Student: The site is on an archaeal HTH arsR-type domain-containing protein, and it is crowded with acidic side chains, with a few basic and nonpolar ones among them. How does a nanobody grip a surface so comfortable in water?

The target sequence is MAIIGSAKKELLEAIGREPSHGYELSERVGISKSSVYDHLGDLFESDLVKFKKRGRRKVYELTDKGEKLLEALE

The starting nanobody is EVQLVESGGGLVQPGGSLRLSCVGSGRVISDNAMGWYRQAPGQEPEFLARILKFGLTFYADSVKGRFTISRDLAKSTVYLQMDYLKPEDTAVYYCNAGWVKGEGDAWGQGTQVTVSS

In silico complex, binder last:
């Protein structure tokens, strides 16, 4: 299991609670917008999150793998 | 087409309990994260609880310890057990399915819960 930092874990929890735009996650988690998007990129490349476009913005959601990882960290 | 039907609402005394049910069409319950929300007149909808596809649960602080989300996949049903009900819990309660393939979110029509003496 990959080591995951607290910011990435908080993002997974926030997304699991409610699928979210990146800007909403920045506010809820208290991390800069640029850092949130960097983390989301990493999570996406690791197949832990996916997204759908809603207008011009991405709504992030957990993948099956992302849910299983988050469950293991609980 | 995804359909969700809530039931089990009604009038209950403060301190009482209710169990809400949400029956989903097809494989909507097994294939999607499912949630409960409520909305009182003149207020924004409020998130209450979510159960993810593999069973991980989340709760709003306002209901943690009093409400329990669960599901029975064989019956295509998601439940919200509500204990120690307060007048502040009076609202229309909605079942939600997120990430529905090809549709986005699906919502039920709601079931009224009234907590009053």
């Amino acid at each position: 299991m990959a080591i995951i930092g607290s910011a990435k874990k908080e993002l997974l929890e926030a997304i699991g609670r409610e699928p979210s735009h990146g800007y909403e996650l920045s506010e809820r988690v208290g991390i800069s917008k640029s850092s949130v998007y960097d983390h989301l990129g990493d999570l996406f490349e690791s197949d832990l999150v996916k997204f759908k476009k809603r207008g011009r913005r991405k709504v992030y959601e957990l993948t099956d793998k992302g849910e299983k990882l988050l469950e293991a960290l609980e | 087409e995804v359909q969700l039907v809530e039931s089990g609402g009604g009038l209950v005394q403060p301190g009482g309990s209710l169990r809400l049910s949400c029956v989903g069409s097809g494989r909507v319950i097994s294939d999607n994260a499912m949630g409960w929300y409520r909305q009182a007149p003149g207020q924004e909808p409020e998130f209450l609880a979510r159960i993810l596809k593999f069973g991980l649960t989340f709760y709003a602080d306002s209901v943690k310890g009093r409400f329990t989300i669960s599901r029975d996949l064989a019956k295509s049903t998601v439940y919200l057990q509500m204990d120690y009900l307060k007048p502040e819990d009076t609202a229309v309660y909605y079942c939600n399915a997120g990430w529905v393939k090809g549709e986005g979110d699906a919502w039920g029509q709601g079931t009224q819960v009234t907590v009053s003496s």

Tutor: Any polar group it buries gives up water and needs a new partner. The structures and outcomes here are all computational predictions, not measurements. Numbering is sequential along each chain, with no antibody scheme.

At the start, the binder's CDR2 lies against two helical stretches of the target, one bearing Glu13, Gly16 and Arg17, the other Asp64, Glu67 and Lys68. In CDR3, the binder's Trp99 reaches the target's loop residue Pro19 and strand residues Lys50 and Glu61.

Student: What happens with proline in place of Phe54 and serine in place of Val100?

Tutor: The pair is predicted to be deleterious, and the binder can no longer be placed reliably. Phe54 in CDR2 lies against the target's Asp64, Glu67 and Lys68, and its backbone hydrogen-bonds to Glu67, while Val100 in CDR3 has no lasting contact. Proline lacks a backbone NH, which makes it a suspect, but the swaps are not separated.

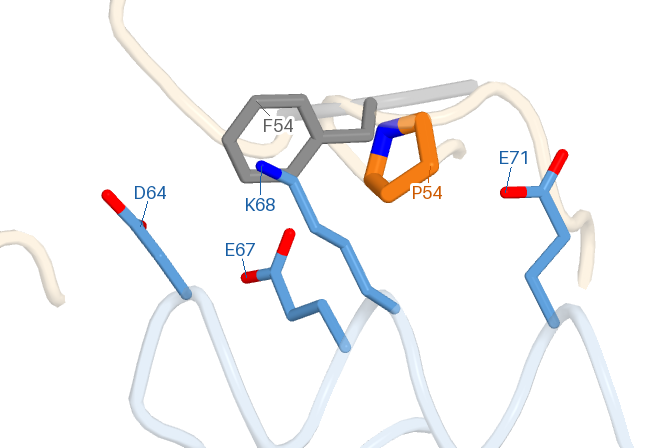
Proline in place of Phe54 near Asp64, Glu67 and Lys68, with the old side chain gray, the new one orange and target residues blue. Each close-up shows one of several predicted models, with close polar atoms joined by dashes; only those that persist from model to model count as bonds in the text.

Student: And tyrosine in place of Glu103?

Tutor: That is predicted to be neutral. Neither residue at this CDR3 position engages the target consistently, which probably explains it, although the binder's Leu56 loses its backbone hydrogen bond to Glu67.

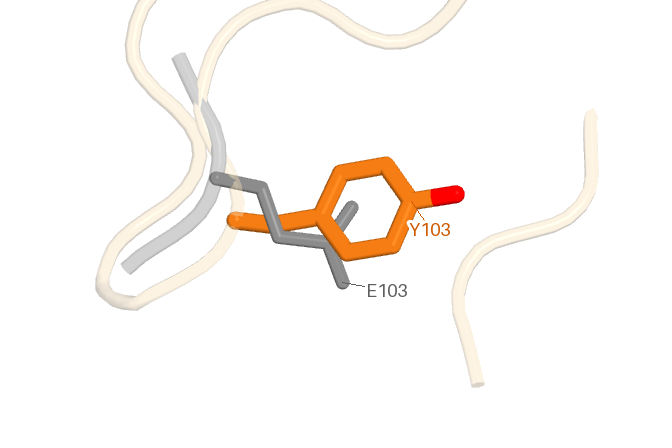
Tyrosine in place of Glu103, with no target residue near enough to draw.

Student: What about tyrosine in place of Phe54?

Tutor: The computed effect is neutral. Tyrosine keeps the old contacts and adds a hydrogen bond to the target's Asp64, while the binder's Leu52 slips off Gly16. An exposed hydrogen bond may merely replace one with water. The starting design stays.

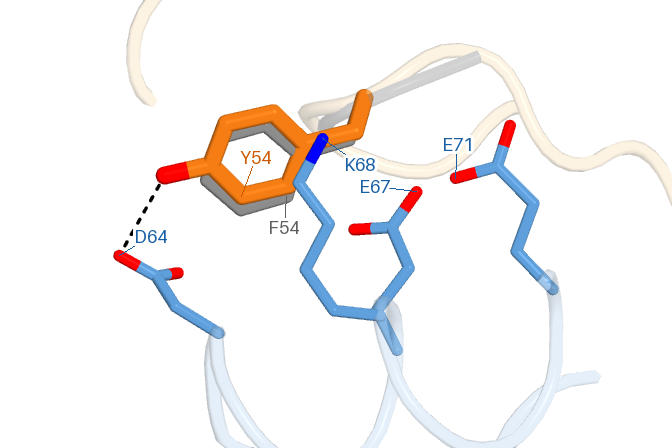
Tyrosine in place of Phe54, beside the target's Asp64, Glu67 and Lys68.

Student: Suppose we put tryptophan in place of Gly98?

Tutor: This is predicted to stabilize the complex greatly. Glycine at this CDR3 position offers the target no stable contact, whereas tryptophan rests against Pro19, and the binder's framework residue Phe47 now meets Glu18. Proline's ring is a good nonpolar partner for an aromatic face, so the gain plausibly comes from covering it. This becomes the best design so far.

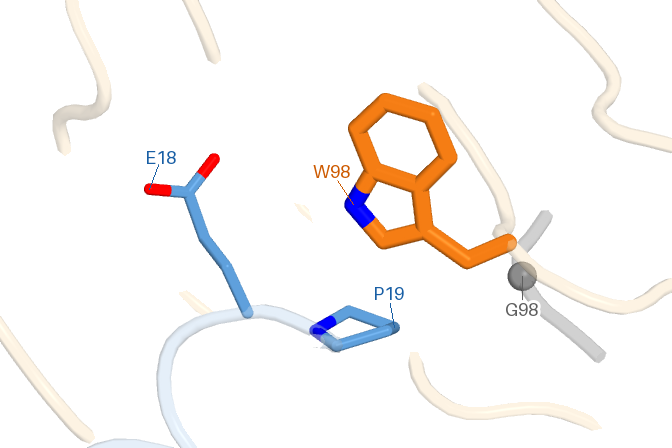
Tryptophan in place of Gly98, with the target's Glu18 and Pro19.

Student: Building on that, how does arginine in place of Lys53 fare?

Tutor: It is predicted to be neutral and is not kept. Both CDR2 residues form a salt bridge with the target's Asp64 and a backbone hydrogen bond to Glu67, so either cation seems to serve. Elsewhere, the binder's Leu56 gains contact with Glu67 and Trp99 with Tyr60, while Leu52 leaves Gly16.

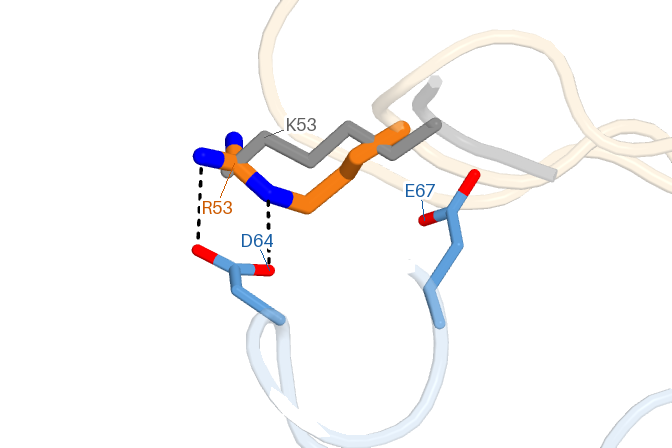
Arginine in place of Lys53, near the target's Asp64 and Glu67.

Student: And threonine in place of Leu52?

Tutor: That is computed to be strongly unfavorable, with no dependable bound arrangement. Leucine in CDR2 spans the target's Gly16 and Glu67, touching both helices. Threonine is shorter and branches next to the backbone, so it may fill that space poorly or disturb the loop.

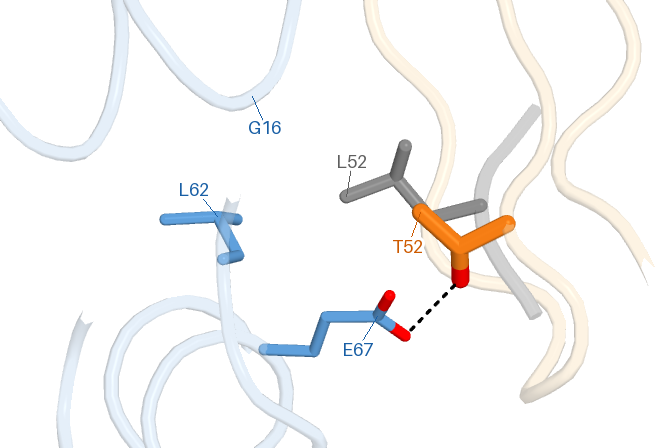
Threonine in place of Leu52, with the target's Gly16, Leu62 and Glu67.

Student: What if arginine in place of Lys53 is combined with tyrosine in place of Glu103?

Tutor: Together they are predicted to be neutral, as each is alone. Arg53 preserves lysine's bonds to the target's Asp64 and Glu67, Tyr103 finds no regular partner, and the binder's Leu56 picks up contact with Glu67. Neither swap is adopted.

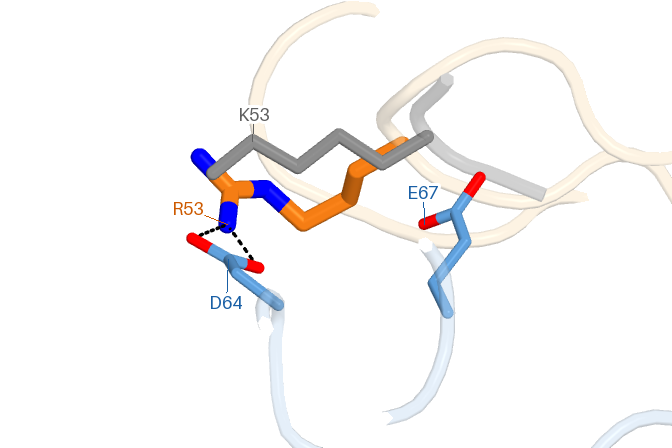
Arginine in place of Lys53, shown with the target's Asp64 and Glu67.

Student: How about arginine in place of Phe58, with asparagine in place of Trp99?

Tutor: This step is predicted to destabilize the complex. Phe58 in CDR2 covers the target's Glu13, Gly16 and Arg17. Arginine keeps only Arg17 of these, though it reaches Leu70 and forms a salt bridge with Glu74. Trp99 spreads over the target's Pro19, Lys52, Val59 and Glu61, whereas asparagine touches just Glu61, with a hydrogen bond. The binder's Tyr59 also loses its backbone bond to Arg17. The new polar bonds apparently cannot repay the lost aromatic surface, but the blame cannot be divided.

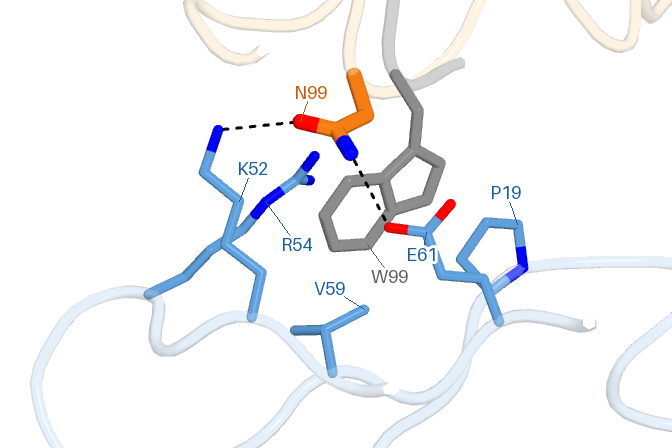
Asparagine in place of Trp99, among the target's Pro19, Lys52, Val59 and Glu61.

Student: And tyrosine in place of Phe54, with histidine in place of Phe58?

Tutor: The combination is predicted to be highly deleterious, and the binding geometry becomes uncertain. Tyr54 alone is tolerated in the starting design, so suspicion falls on His58, whose smaller, more polar ring may cover the target's Gly16 and Arg17 poorly. That remains an inference.

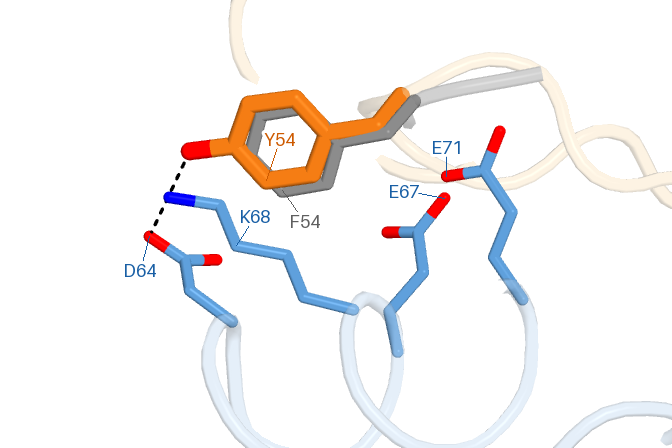
Tyrosine in place of Phe54, close to the target's Asp64, Glu67 and Lys68.

Student: What does glycine in place of Leu52 do?

Tutor: It is computed to be unfavorable. Glycine loses the target's Gly16 and only grazes Glu67, presumably leaving a gap, although the binder's Leu56 gains contact with Glu67. Threonine fares worse still, so side-chain size cannot be the whole explanation here.

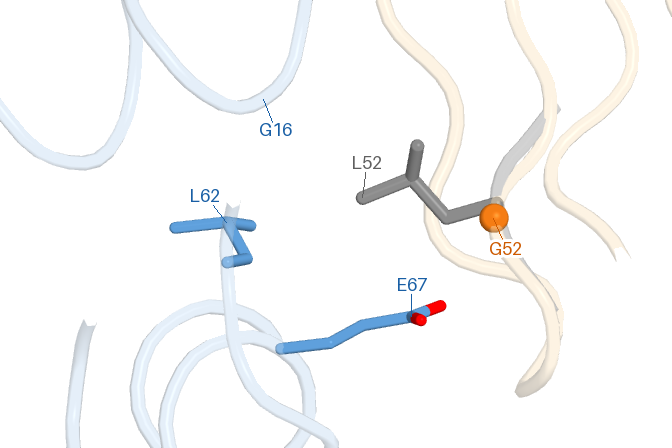
Glycine in place of Leu52, facing the target's Gly16, Leu62 and Glu67.

Student: Then histidine in place of Phe54, together with valine in place of Trp98?

Tutor: These are predicted to destabilize the complex severely. Histidine retains phenylalanine's contacts and adds a hydrogen bond to the target's Asp64, and valine still touches Pro19. However, the binder's Phe47 loses Glu18, and Tyr59 loses its backbone bond to Arg17. Given the earlier gain from tryptophan, valine may simply cover too little, though histidine could contribute.

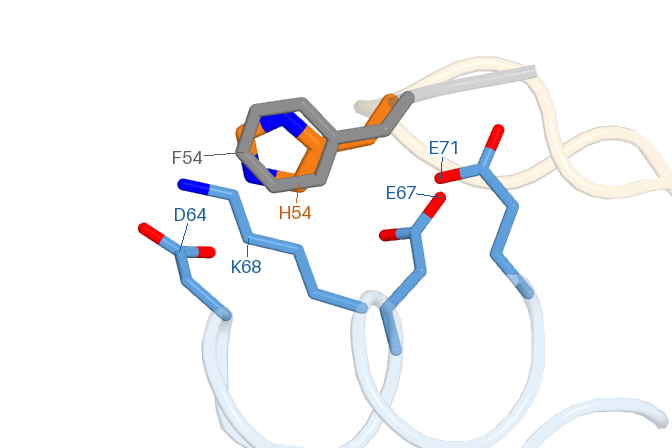
Histidine in place of Phe54, next to the target's Asp64, Glu67 and Lys68.

Student: What about arginine in place of Leu52?

Tutor: Arginine is predicted to be beneficial. It keeps leucine's contacts with the target's Gly16 and Glu67, extends to Leu62, hydrogen-bonds to the Gly16 backbone and forms a salt bridge with Glu61. The binder's Leu56 also settles against Glu67. Arginine's hydrocarbon stem seems to do leucine's job while its charged tip finds partners. With Trp98 and Arg52, this is now the best design so far.

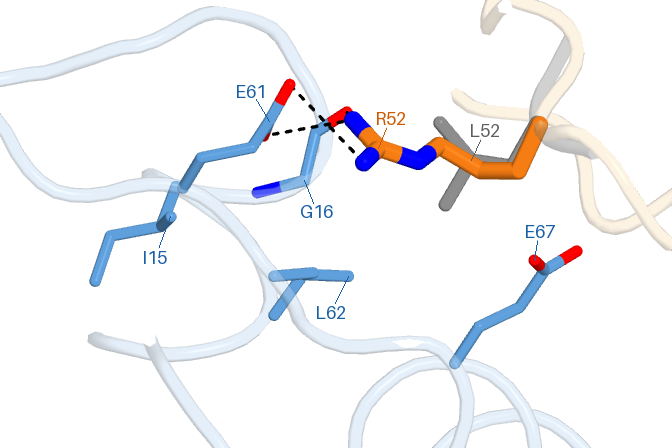
Arginine in place of Leu52, with the target's Gly16, Glu61, Leu62 and Glu67.

Student: And isoleucine in place of Arg50?

Tutor: The swap is computed to be very unfavorable. Arg50 in CDR2 leans on the target's Arg17 and hydrogen-bonds to its backbone. Isoleucine keeps the touch but has no side-chain donor, which probably leaves that backbone carbonyl without its partner.

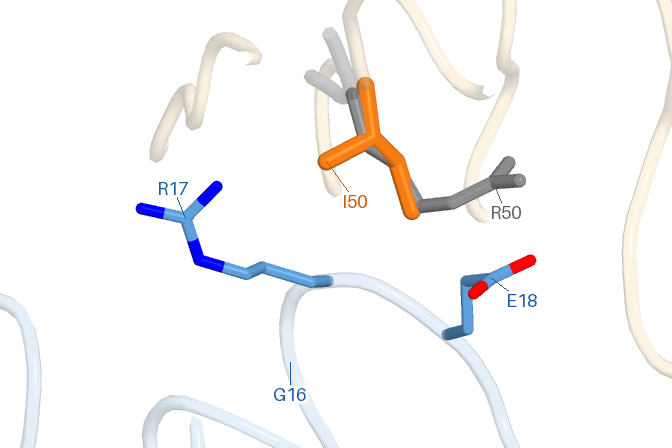
Isoleucine in place of Arg50, near the target's Gly16, Arg17 and Glu18.

Student: How does glycine in place of Phe58 turn out?

Tutor: It is predicted to be strongly deleterious. The ring covers the target's Glu13, Gly16, Arg17 and, in this design, Leu70, but glycine hardly reaches even Arg17. The interface also rearranges: the binder's Arg50 abandons Arg17 for Pro19 and Glu61, Trp98 meets the target's Lys52, and framework Tyr37 loses a hydrogen bond to Glu18. The ring thus appears to hold its neighbors in position too.

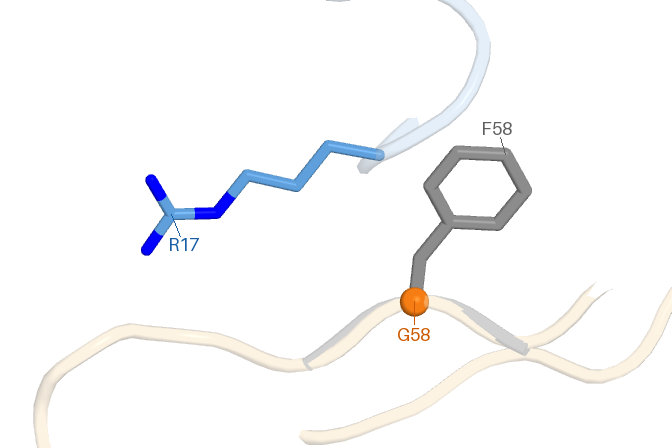
Glycine in place of Phe58 by the target's Arg17, with the old binder laid onto the new pose.

Student: What of arginine in place of Lys53, with threonine in place of Tyr59?

Tutor: This pair is predicted to stabilize the complex. Arg53 maintains the salt bridge to the target's Asp64 and makes a backbone hydrogen bond to Glu67, which Lys53 lacks in the preceding design. The binder's Arg52 gains a bond to the Leu62 backbone. At position 59 in CDR2, both residues only brush Arg17. Arg53 is neutral in earlier steps, but those lack Arg52, so neither swap can claim the credit. Both join the best design so far.

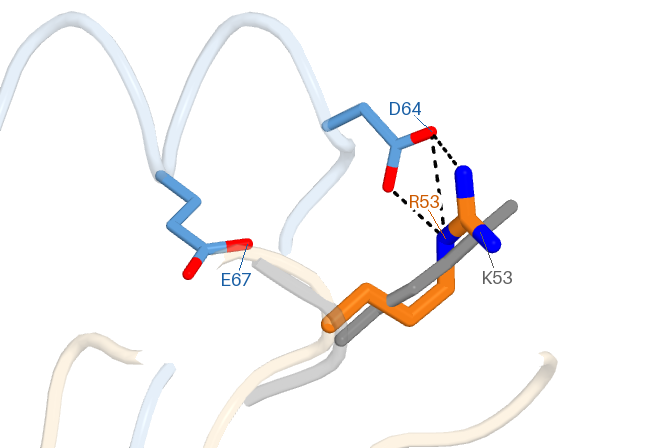
Arginine in place of Lys53, alongside the target's Asp64 and Glu67.

Student: And tyrosine in place of Arg53, with histidine in place of Leu56?

Tutor: They are computed to be highly unfavorable, leaving no trustworthy placement. Tyrosine cannot supply arginine's charge to the target's Asp64, and histidine puts a polar ring where Leu56 in CDR2 nestles against Glu67 and Leu70. Either could be responsible.

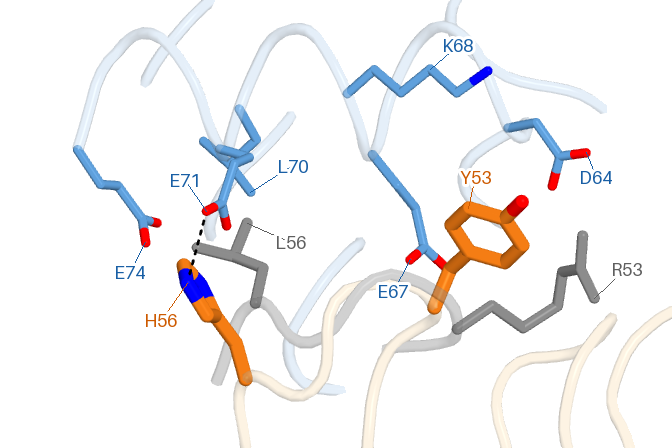
Histidine in place of Leu56 and tyrosine in place of Arg53, near the target's Asp64, Glu67, Leu70 and Glu71.

Student: What about threonine in place of Arg52, with tyrosine in place of Phe58?

Tutor: This step is predicted to destabilize the complex sharply, and again the pose is unresolved. Threonine cannot match arginine's reach to the target's Gly16, Glu61 and Leu62, and it already fares badly as a replacement for leucine. It could account for the result, so we learn little about Tyr58.

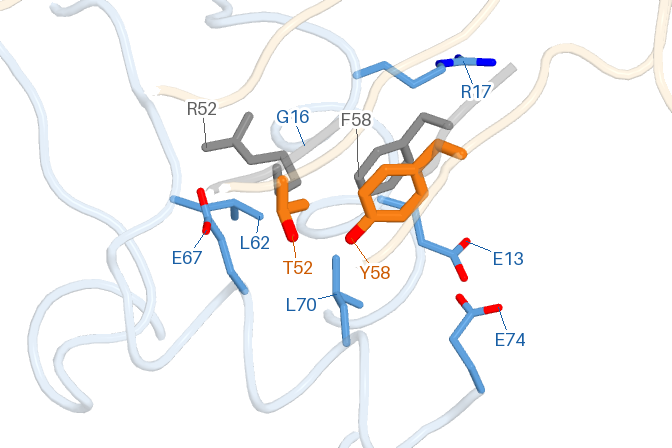
Tyrosine in place of Phe58 and threonine in place of Arg52, with the target's Gly16, Arg17, Leu62 and Glu67.

Student: Suppose we put methionine in place of Arg53?

Tutor: That is predicted to be very deleterious. Methionine keeps the backbone bond to the target's Glu67 but loses the salt bridge to Asp64. The binder's Gly55 and Leu56 lose their backbone bonds to Glu67, and Arg52 gives up its bond to Leu62 while pairing with Glu67. The charge at 53 probably anchors the whole turn.

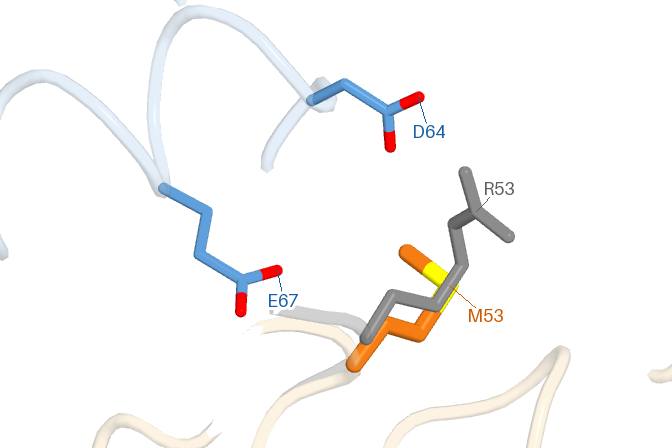
Methionine in place of Arg53, beside the target's Asp64 and Glu67.

Student: And tyrosine in place of Arg52?

Tutor: Tyrosine is computed to be strongly unfavorable. It still touches the target's Gly16, Leu62 and Glu67 and bonds to the Gly16 backbone, but the Glu61 salt bridge and the Leu62 hydrogen bond disappear. The binder's Phe58 loses Leu70 and Trp99 loses Pro19, although Trp98 reaches Arg54. Filling the space seems insufficient to match arginine's charge and flexibility.

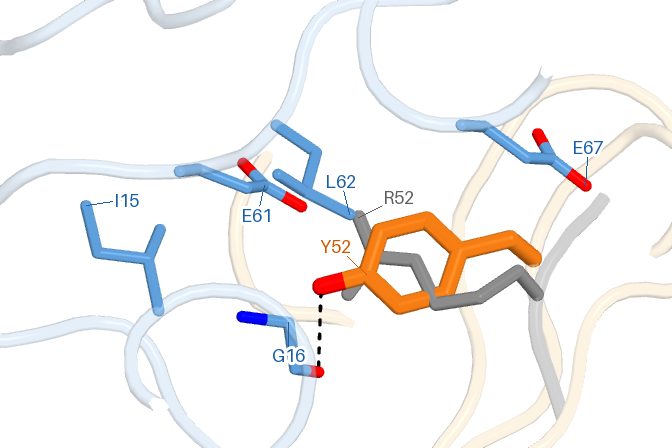
Tyrosine in place of Arg52, among the target's Gly16, Glu61, Leu62 and Glu67.

Student: Which design comes out best overall?

Tutor: The one with tryptophan in place of Gly98, arginine in place of both Leu52 and Lys53, and threonine in place of Tyr59. It is predicted to bind far better than the start, with a confidently modelled interface.

Its sequence is EVQLVESGGGLVQPGGSLRLSCVGSGRVISDNAMGWYRQAPGQEPEFLARIRRFGLTFTADSVKGRFTISRDLAKSTVYLQMDYLKPEDTAVYYCNAWWVKGEGDAWGQGTQVTVSS

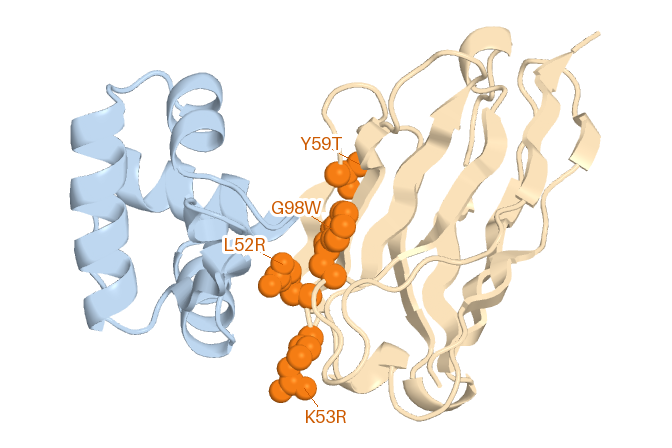
The whole final complex, with the target pale blue, the binder pale orange and the side chains that differ from the start as orange spheres.

Student: So what does this target want from a binder?

Tutor: The predictions favor cations with specific partners, flanked by broad rings. On the binder, that means Arg52 reaching the target's Glu61 and the backbone of Gly16 and Leu62, arginine or lysine at 53 facing Asp64, and Arg50 bonding to the Arg17 backbone. Phe58 covers the helix around Gly16 and Arg17, while Trp98 and Trp99 cover Pro19, the latter also reaching the neighboring strands. The backbone of binder residues 53 to 56 holds Glu67, with phenylalanine or tyrosine tolerated at 54.

The predictions disfavor removing the charge at 50, 52 or 53, shrinking the rings at 58, 98 or 99, and putting proline in the CDR2 turn, though the evidence for proline and for position 99 comes only from paired swaps. They also give little reason to add an exposed hydrogen bond, least of all at the cost of aromatic contact.